Researcher: The target is chorismate mutase from Streptomyces: MTTHLTTGPTSHAADHTPTAPAPAGVSKLTDPARAQDPAPEPVPEPDPEAVIDQARAGIDALDAEIVRLVRERMALSERVQRTRMANGGRRISLARENAVLRRWRHELGEPGTTLAMTLLELCRGRV

The starting minibinder is: SMQEVYEKAEDLVMGTPGLTLAEAYKLAYDYIINYLKERGLPLTDDIIEQAEILAEYLYYLYKKANQ

Here is the predicted structure of the unmutated complex.
């Protein structure tokens, strides 16, 4: 038996111990010299262009992840199809595909059904 | 089995040339529903939804295969 210790303290992968969100509360004595500013620094209003640009960057990242996940699903589907055919079955299980379509319709409505049909077509591949 | 019914519906639709959109959907949907009725199986809302989704999907596949 290896000593695969679960090295708890050295590897706490599941901590959400952002413990430290309580940076030293500023006491007024921590930095009184800043104090003569009765109007705090103006809080900049978000620039609409910056808000849009940041959101678009996030959307681009999501699109890249979605494409990556679709490609992974295509590869797994190809493996399943080959395994089924190697064992004398049909390449595609319509019962499985219908369950997927139903789940996507439940989660996203009719547009989700449309997305899933296209996804399944990609995953059926050519052979 | 529902898998067998679905597979027969697919074979029927894909093997019928010249179907319009409505014809392909109706052919698939009616086949599934009639199969279940002939076996005395209940047509719950859940089963009807599954048949509708499958008919929509088989029409999609038919359209793509005939484009």
């Amino acid at each position: 038996m290896t000593t695969h210790l679960t090295t708890g303290p050295t590897s706490h992968a599941a901590d959400h111990t952002p413990t430290a969100p309580a940076p030293a509360g500023v006491s007024k004595l921590t930095d009184p010299a800043r104090a003569q500013d009765p109007a705090p620094e103006p809080v900049p209003e978000p620039d609409p262009e910056a808000v849009i640009d940041q959101a678009r960057a996030g959307i681009d990242a999501l699109d890249a992840e979605i494409v990556r996940l679709v490609r992974e699903r295509m590869a797994l589907s190809e493996r399943v199809q080959r395994t089924r055919m190697a064992n004398g079955g049909r390449r595609i299980s319509l019962a499985r595909e219908n369950a997927v379509l139903r789940r996507w319709r439940h989660e996203l409505g009719e547009p989700g059904t449309t997305l899933a049909m296209t996804l399944l077509e990609l995953c059926r591949g050519r052979v | 089995s529902m898998q067998e019914v679905y597979e027969k519906a697919e074979d029927l639709v894909m093997g019928t040339p010249g179907l319009t959109l409505a014809e392909a959907y109706k052919l698939a949907y009616d086949y599934i529903i009639n199969y279940l009725k002939e076996r005395g199986l209940p047509l719950t809302d859940d089963i009807i939804e599954q048949a509708e989704i499958l008919a929509e999907y088989l029409y999609y596949l038919y359209k793509k295969a005939n484009q």

Modeller: All structures and binding effects here are computed predictions, not experimental measurements.

Researcher: What happens in the first round, with tryptophan in place of Tyr57 in the binder's third helix?

Modeller: Predicted affinity rises. Both rings hydrogen-bond to the target's Glu97 and lie against Leu101, Met117 and Leu120. Tryptophan gives up the contact with Leu94 and rests against Arg124, to which tyrosine makes a hydrogen bond. Its broader ring may cover this largely nonpolar patch more fully. This design becomes the parent, the basis for subsequent changes.

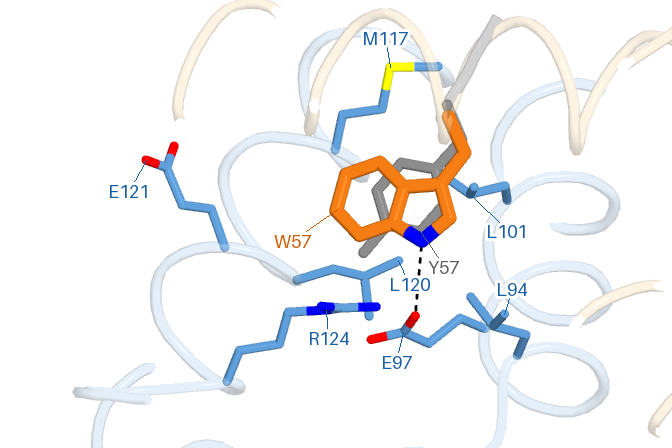
Tryptophan (orange) in place of Tyr57 (gray), with target residues including Glu97, Leu101, Met117 and Arg124 in blue. Here and below, any dashes link polar atoms that lie close in one sampled model; the text follows the consensus of the predictions, so the two can differ.

Researcher: And serine in place of Asp46, in the same helix?

Modeller: Predicted binding is about the same. A salt bridge to the target's Arg102 becomes a hydrogen bond, which suggests the charge is dispensable. The parent keeps Asp46.

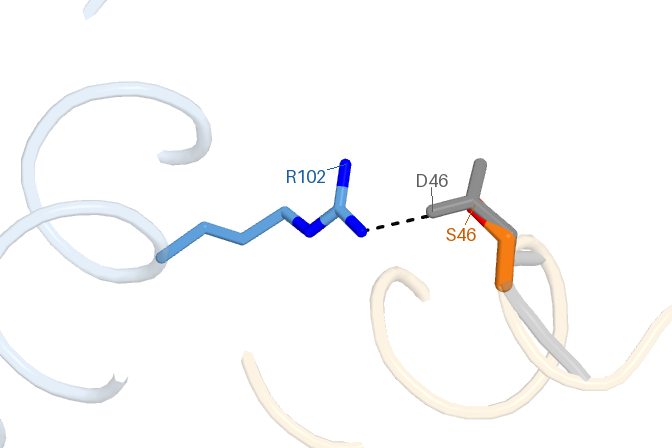
Serine in place of Asp46 beside target Arg102, with the old binder overlaid on the new pose.

Researcher: What about lysine in place of Leu61, farther along that helix?

Modeller: That brings a large predicted loss. Leucine lies against the target's Arg124, and lysine would put a positive charge near that positive side chain. Repulsion is plausible, but the variant cannot be placed reliably on the target, so its contacts are unknown. Leu61 stays.

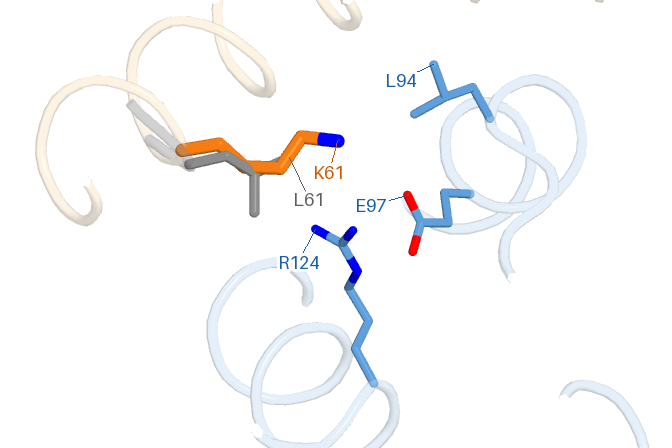
Lysine in place of Leu61, with target Leu94, Glu97 and Arg124.

Researcher: In the binder's first helix, how does proline in place of Glu7 fare?

Modeller: It comes out behind in the prediction. Glutamate rests against the target's Arg90 and forms a salt bridge with it, whereas proline only grazes Arg90 and Leu94. Proline also lacks the backbone hydrogen that helical bonding uses, so it may unsettle the helix. The change is dropped.

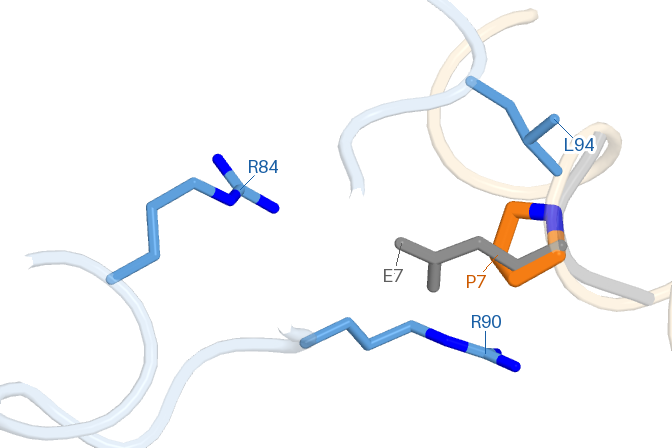
Proline in place of Glu7, with target Arg84, Arg90 and Leu94.

Researcher: And leucine in place of Glu7?

Modeller: The prediction puts it level with the parent. Leucine contacts the target's Arg90 and Leu94, and the binder's Gln3 gains a hydrogen bond to the Leu94 backbone. Meanwhile, binder positions 7 and 11 lose their salt bridges to Arg90. These effects may cancel, and Glu7 remains.

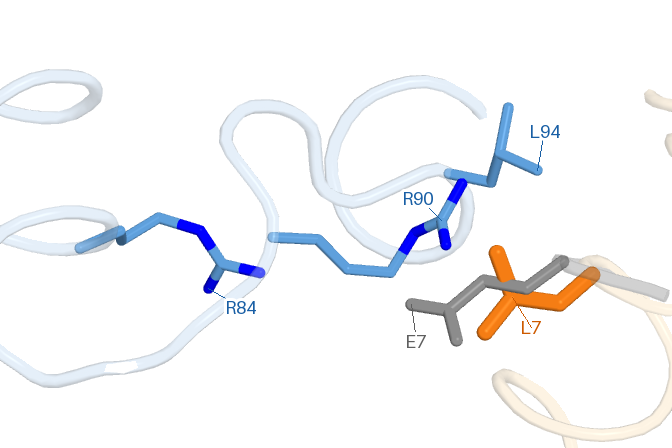
Leucine in place of Glu7, with target Arg84, Arg90 and Leu94.

Researcher: Next door, what does phenylalanine in place of Tyr6 do?

Modeller: It is predicted to improve binding. The ring still sits against the target's Leu94, Ala95 and Asn98, although the hydroxyl's hydrogen bond to Asn98 goes, as does a backbone hydrogen bond between the binder's Leu54 and Asn98. The contacts do not explain the gain; perhaps taking the hydroxyl out of water costs more than its bond repays. Phe6 joins Trp57 in the parent.

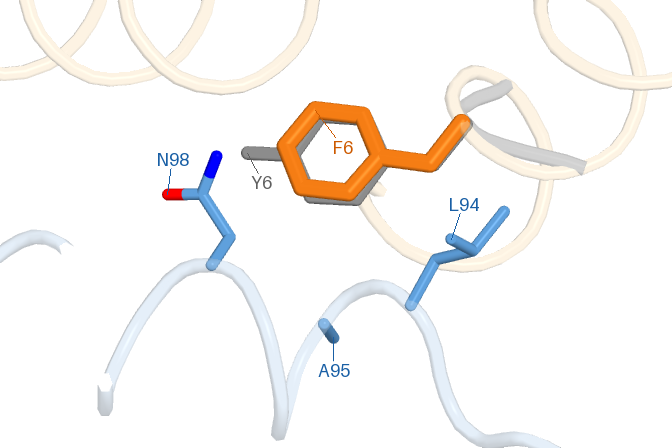
Phenylalanine in place of Tyr6, with target Leu94, Ala95 and Asn98.

Researcher: What if this parent has tyrosine back in place of Trp57?

Modeller: Predicted affinity falls. Tyrosine again hydrogen-bonds to the target's Glu97 and Arg124, but the binder's Glu10 loses its salt bridge to Arg90, and its Leu61 loses contact with Arg124. The larger ring seems to suit this site with either aromatic residue at position 6, so Trp57 is retained.

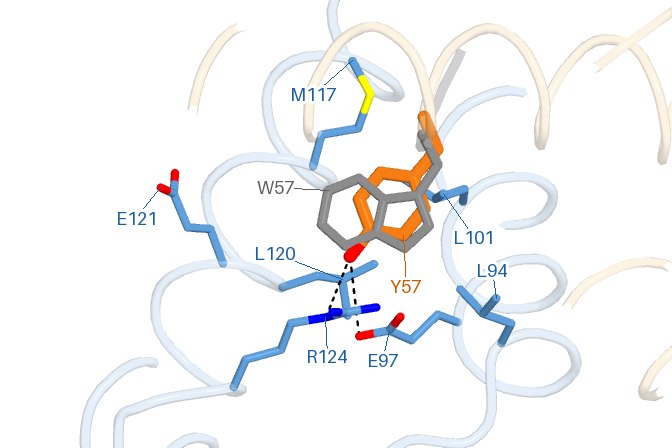
Tyrosine in place of Trp57, with target residues including Glu97, Leu101, Met117 and Arg124.

Researcher: How about phenylalanine in place of Tyr60, in the third helix?

Modeller: There is little predicted difference. The ring stays against the target's Met117 and Glu121, while the hydrogen bond to Glu121 disappears. That bond apparently adds little overall. The parent keeps Tyr60.

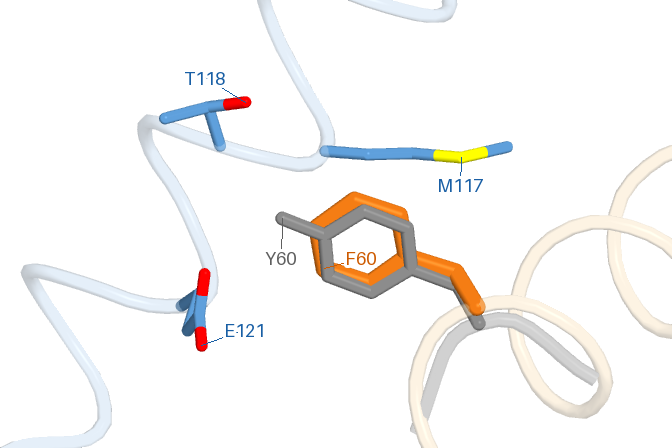
Phenylalanine in place of Tyr60, with target Met117, Thr118 and Glu121.

Researcher: What comes of glutamate in place of Gln3, early in the first helix?

Modeller: This is a better predicted binder. Both side chains fit against the target's Ser93 and Ala95, hydrogen-bonding to Ser93 and to the backbone of Leu94 and Ala95. With the contacts unchanged, the reason is an inference: a target helix begins here, and a negative charge generally suits the exposed backbone NH groups at a helix's start. Glu3 is carried forward with Phe6 and Trp57.

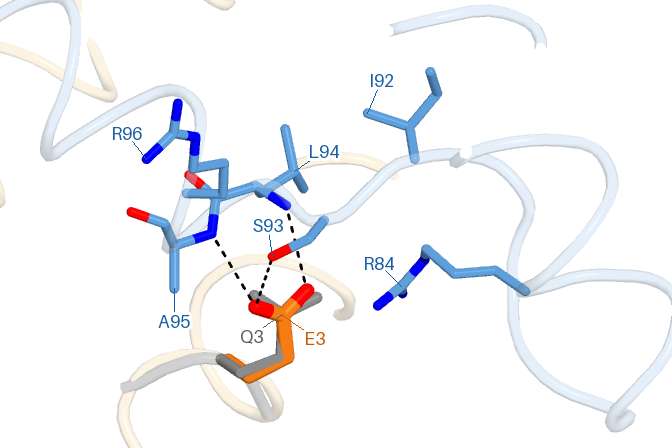
Glutamate in place of Gln3, with target residues including Ser93, Leu94 and Ala95.

Researcher: And isoleucine in place of Phe6?

Modeller: Predicted affinity falls sharply. Isoleucine keeps contact with the target's Leu94 and Ala95 but no longer reaches Asn98. The binder's Glu3 also loses its hydrogen bonds to Ser93 and the Leu94 backbone. A flat ring may both fill this site and help position Glu3, so Phe6 stays.

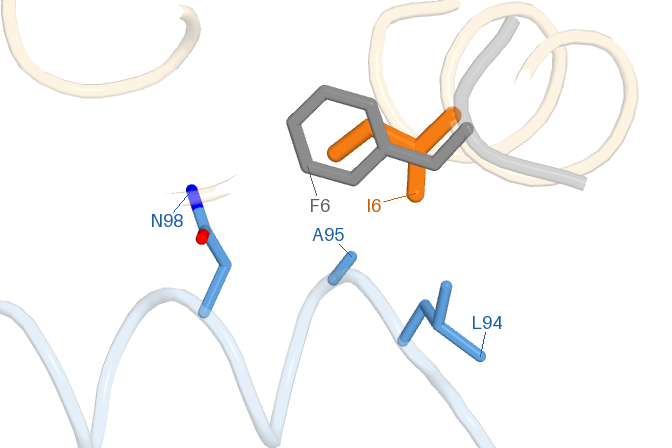
Isoleucine in place of Phe6, with target Leu94, Ala95 and Asn98.

Researcher: One helical turn along, what about isoleucine in place of Glu10?

Modeller: It is predicted to impair binding severely. Glutamate forms salt bridges with the target's Arg90 and Arg124 while touching Leu94. The variant has no dependable modelled position, but isoleucine cannot pair with either arginine, which is a likely cause. Glu10 is kept.

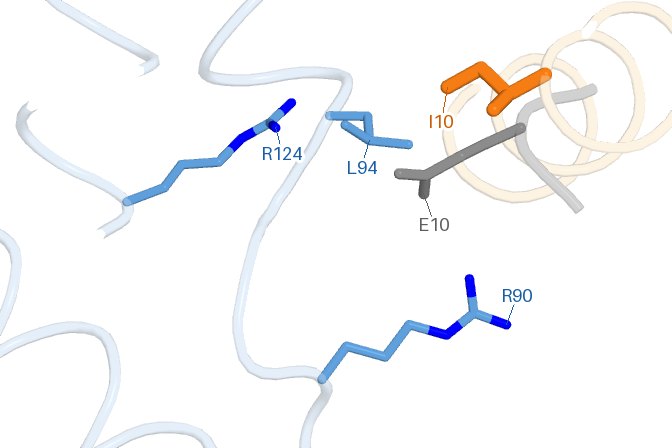
Isoleucine in place of Glu10, with target Arg90, Leu94 and Arg124.

Researcher: How does the round with isoleucine in place of Asp46 go?

Modeller: Predicted affinity hardly moves. The salt bridge to the target's Arg102 gives way to a glancing contact, while the binder's Glu49 settles against that arginine. As with serine, the acid looks optional, perhaps because Glu49 also pairs with Arg102. The parent is unchanged.

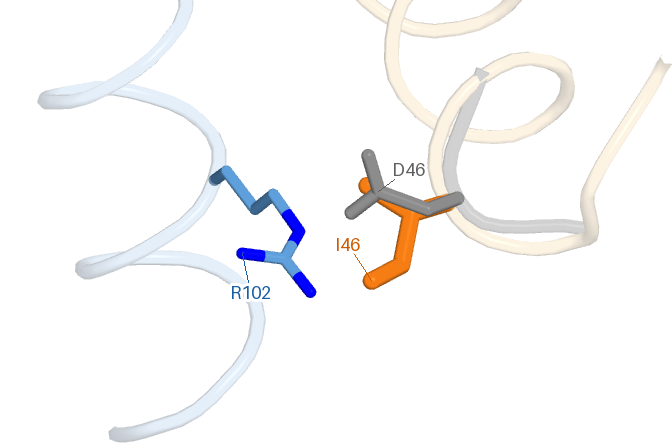
Isoleucine in place of Asp46, with target Arg102.

Researcher: And tryptophan in place of Glu7?

Modeller: That makes a poorer predicted binder. In this parent, glutamate simply rests on the target's Arg90. Tryptophan also reaches Ile92 and Leu94, but the binder's Asp11 loses its salt bridge to Arg90, and its Gln50 and Leu54 lose contacts with Arg102 and Leu94. Leucine gives up the same bridge without a predicted loss, so the ring's bulk may be the trouble. Glu7 stays.

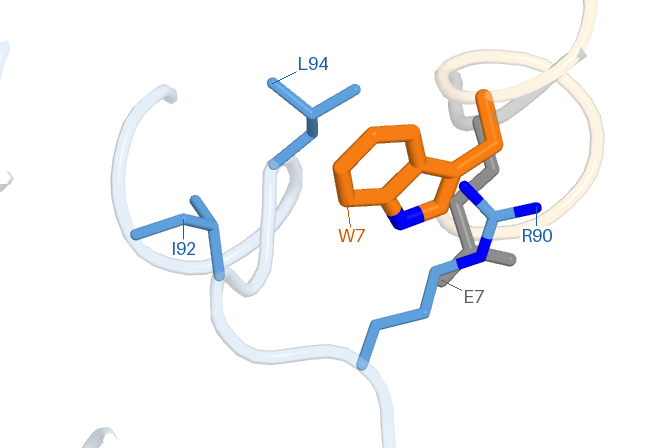
Tryptophan in place of Glu7, with target Arg90, Ile92 and Leu94.

Researcher: What does valine in place of Glu3 give?

Modeller: A predicted loss, so it is set aside. Valine cannot make glutamate's hydrogen bonds to the target's Ser93 and the backbone of Leu94 and Ala95, and it only brushes Ala95.

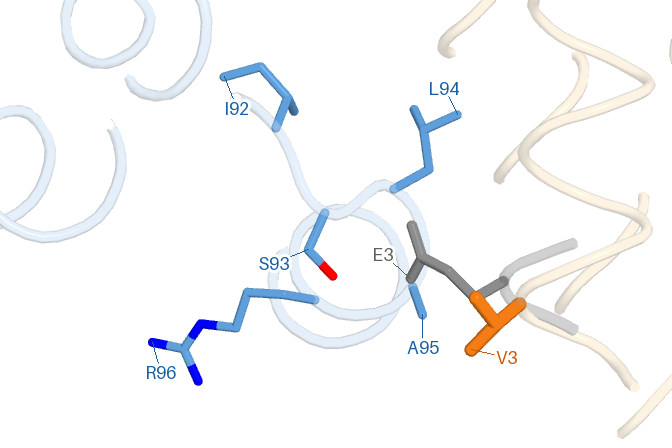
Valine in place of Glu3, with target residues Ile92 through Arg96.

Researcher: And isoleucine in place of Glu3?

Modeller: It also comes out behind the parent in the prediction. Despite its extra carbon, it makes only faint contact with the target's Ala95, and the same hydrogen bonds are missing. Glu3 remains.

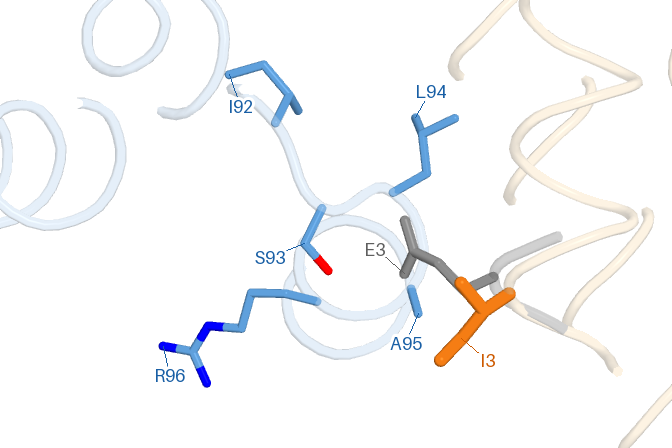
Isoleucine in place of Glu3, with target residues Ile92 through Arg96.

Researcher: What about tyrosine in place of Glu3?

Modeller: It is a far poorer predicted binder and is not kept. The ring lies against the target's Ala95, but its hydroxyl replaces none of glutamate's hydrogen bonds. Surface contact seems a weak substitute for them.

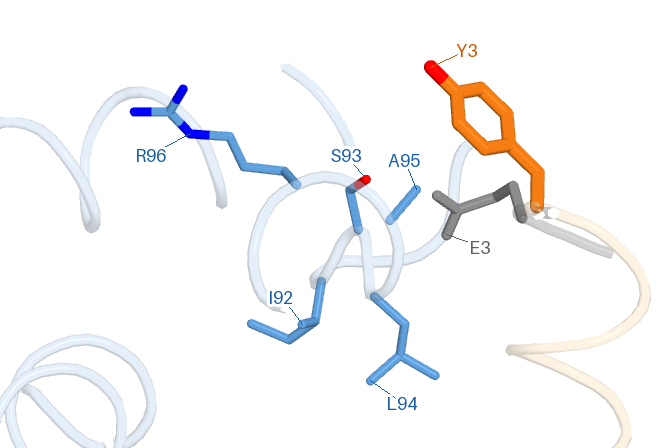
Tyrosine in place of Glu3, with target residues Ile92 through Arg96.

Researcher: In the third helix, how does glutamine in place of Ile53 fare?

Modeller: It roughly ties with the parent in the prediction. Glutamine preserves the contacts with the target's Leu101 and Arg102, reaches Asn98 and hydrogen-bonds to Arg105. The additions may just offset the cost of partly burying a polar group. Ile53 stays.

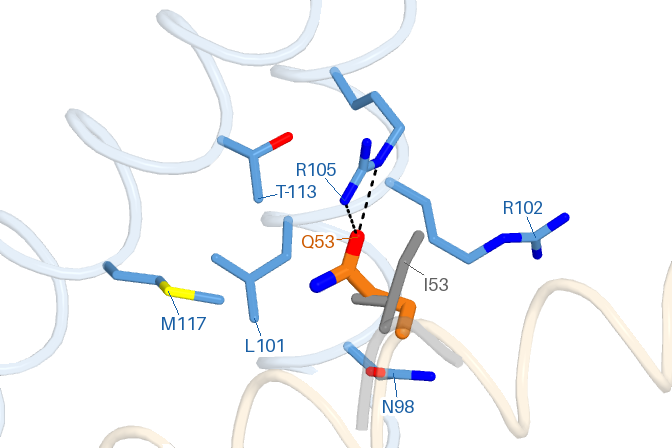
Glutamine in place of Ile53, with target residues including Asn98, Leu101, Arg102 and Arg105.

Researcher: And phenylalanine in place of Glu3?

Modeller: Predicted affinity falls steeply. Like tyrosine, it rests on the target's Ala95 without bonding to Ser93 or the nearby backbone. Both rings fare worse than valine and isoleucine, which suggests that bulk adds a penalty beyond the lost bonds. The parent keeps Glu3.

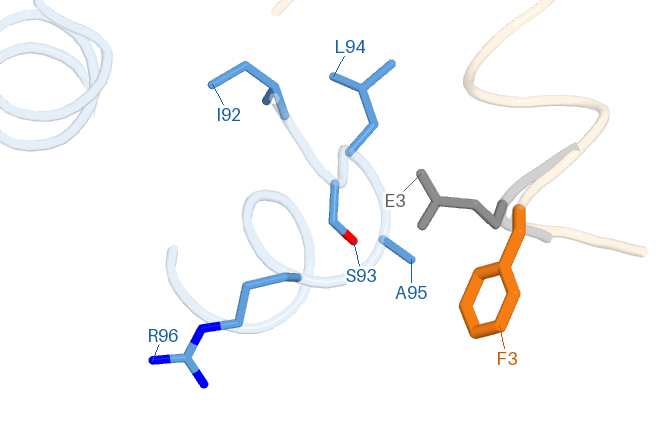
Phenylalanine in place of Glu3, with target residues Ile92 through Arg96.

Researcher: Which design is best overall?

Modeller: The one with glutamate in place of Gln3, phenylalanine in place of Tyr6 and tryptophan in place of Tyr57. It comes out far ahead of the start in the prediction, with a confidently modelled interface.

Its sequence is: SMEEVFEKAEDLVMGTPGLTLAEAYKLAYDYIINYLKERGLPLTDDIIEQAEILAEWLYYLYKKANQ

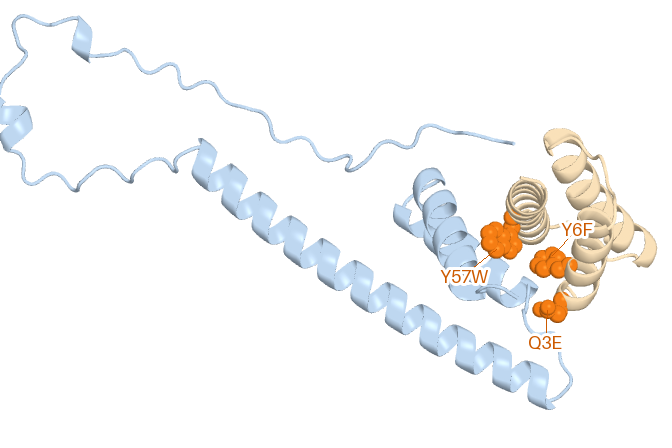
The whole final complex, with the target pale blue, the binder pale orange and side chains that differ from the start as orange spheres.

Researcher: What does this target want from a binder?

Modeller: On the binder's first helix, the predictions favor glutamate at 3 to bond with the target's Ser93 and adjoining backbone, phenylalanine at 6 against Leu94, Ala95 and Asn98, and glutamate at 10 to pair with Arg90 and Arg124. On the third helix, they favor tryptophan at 57 over the target's Leu101, Met117 and Leu120, bonded to Glu97, and leucine over lysine at 61 beside Arg124.

Binder positions 46, 53 and 60 tolerate the changes tried, and position 7 accepts leucine. The predictions argue against proline or tryptophan at 7, branched nonpolar or especially aromatic residues at 3, and isoleucine at 6 or 10.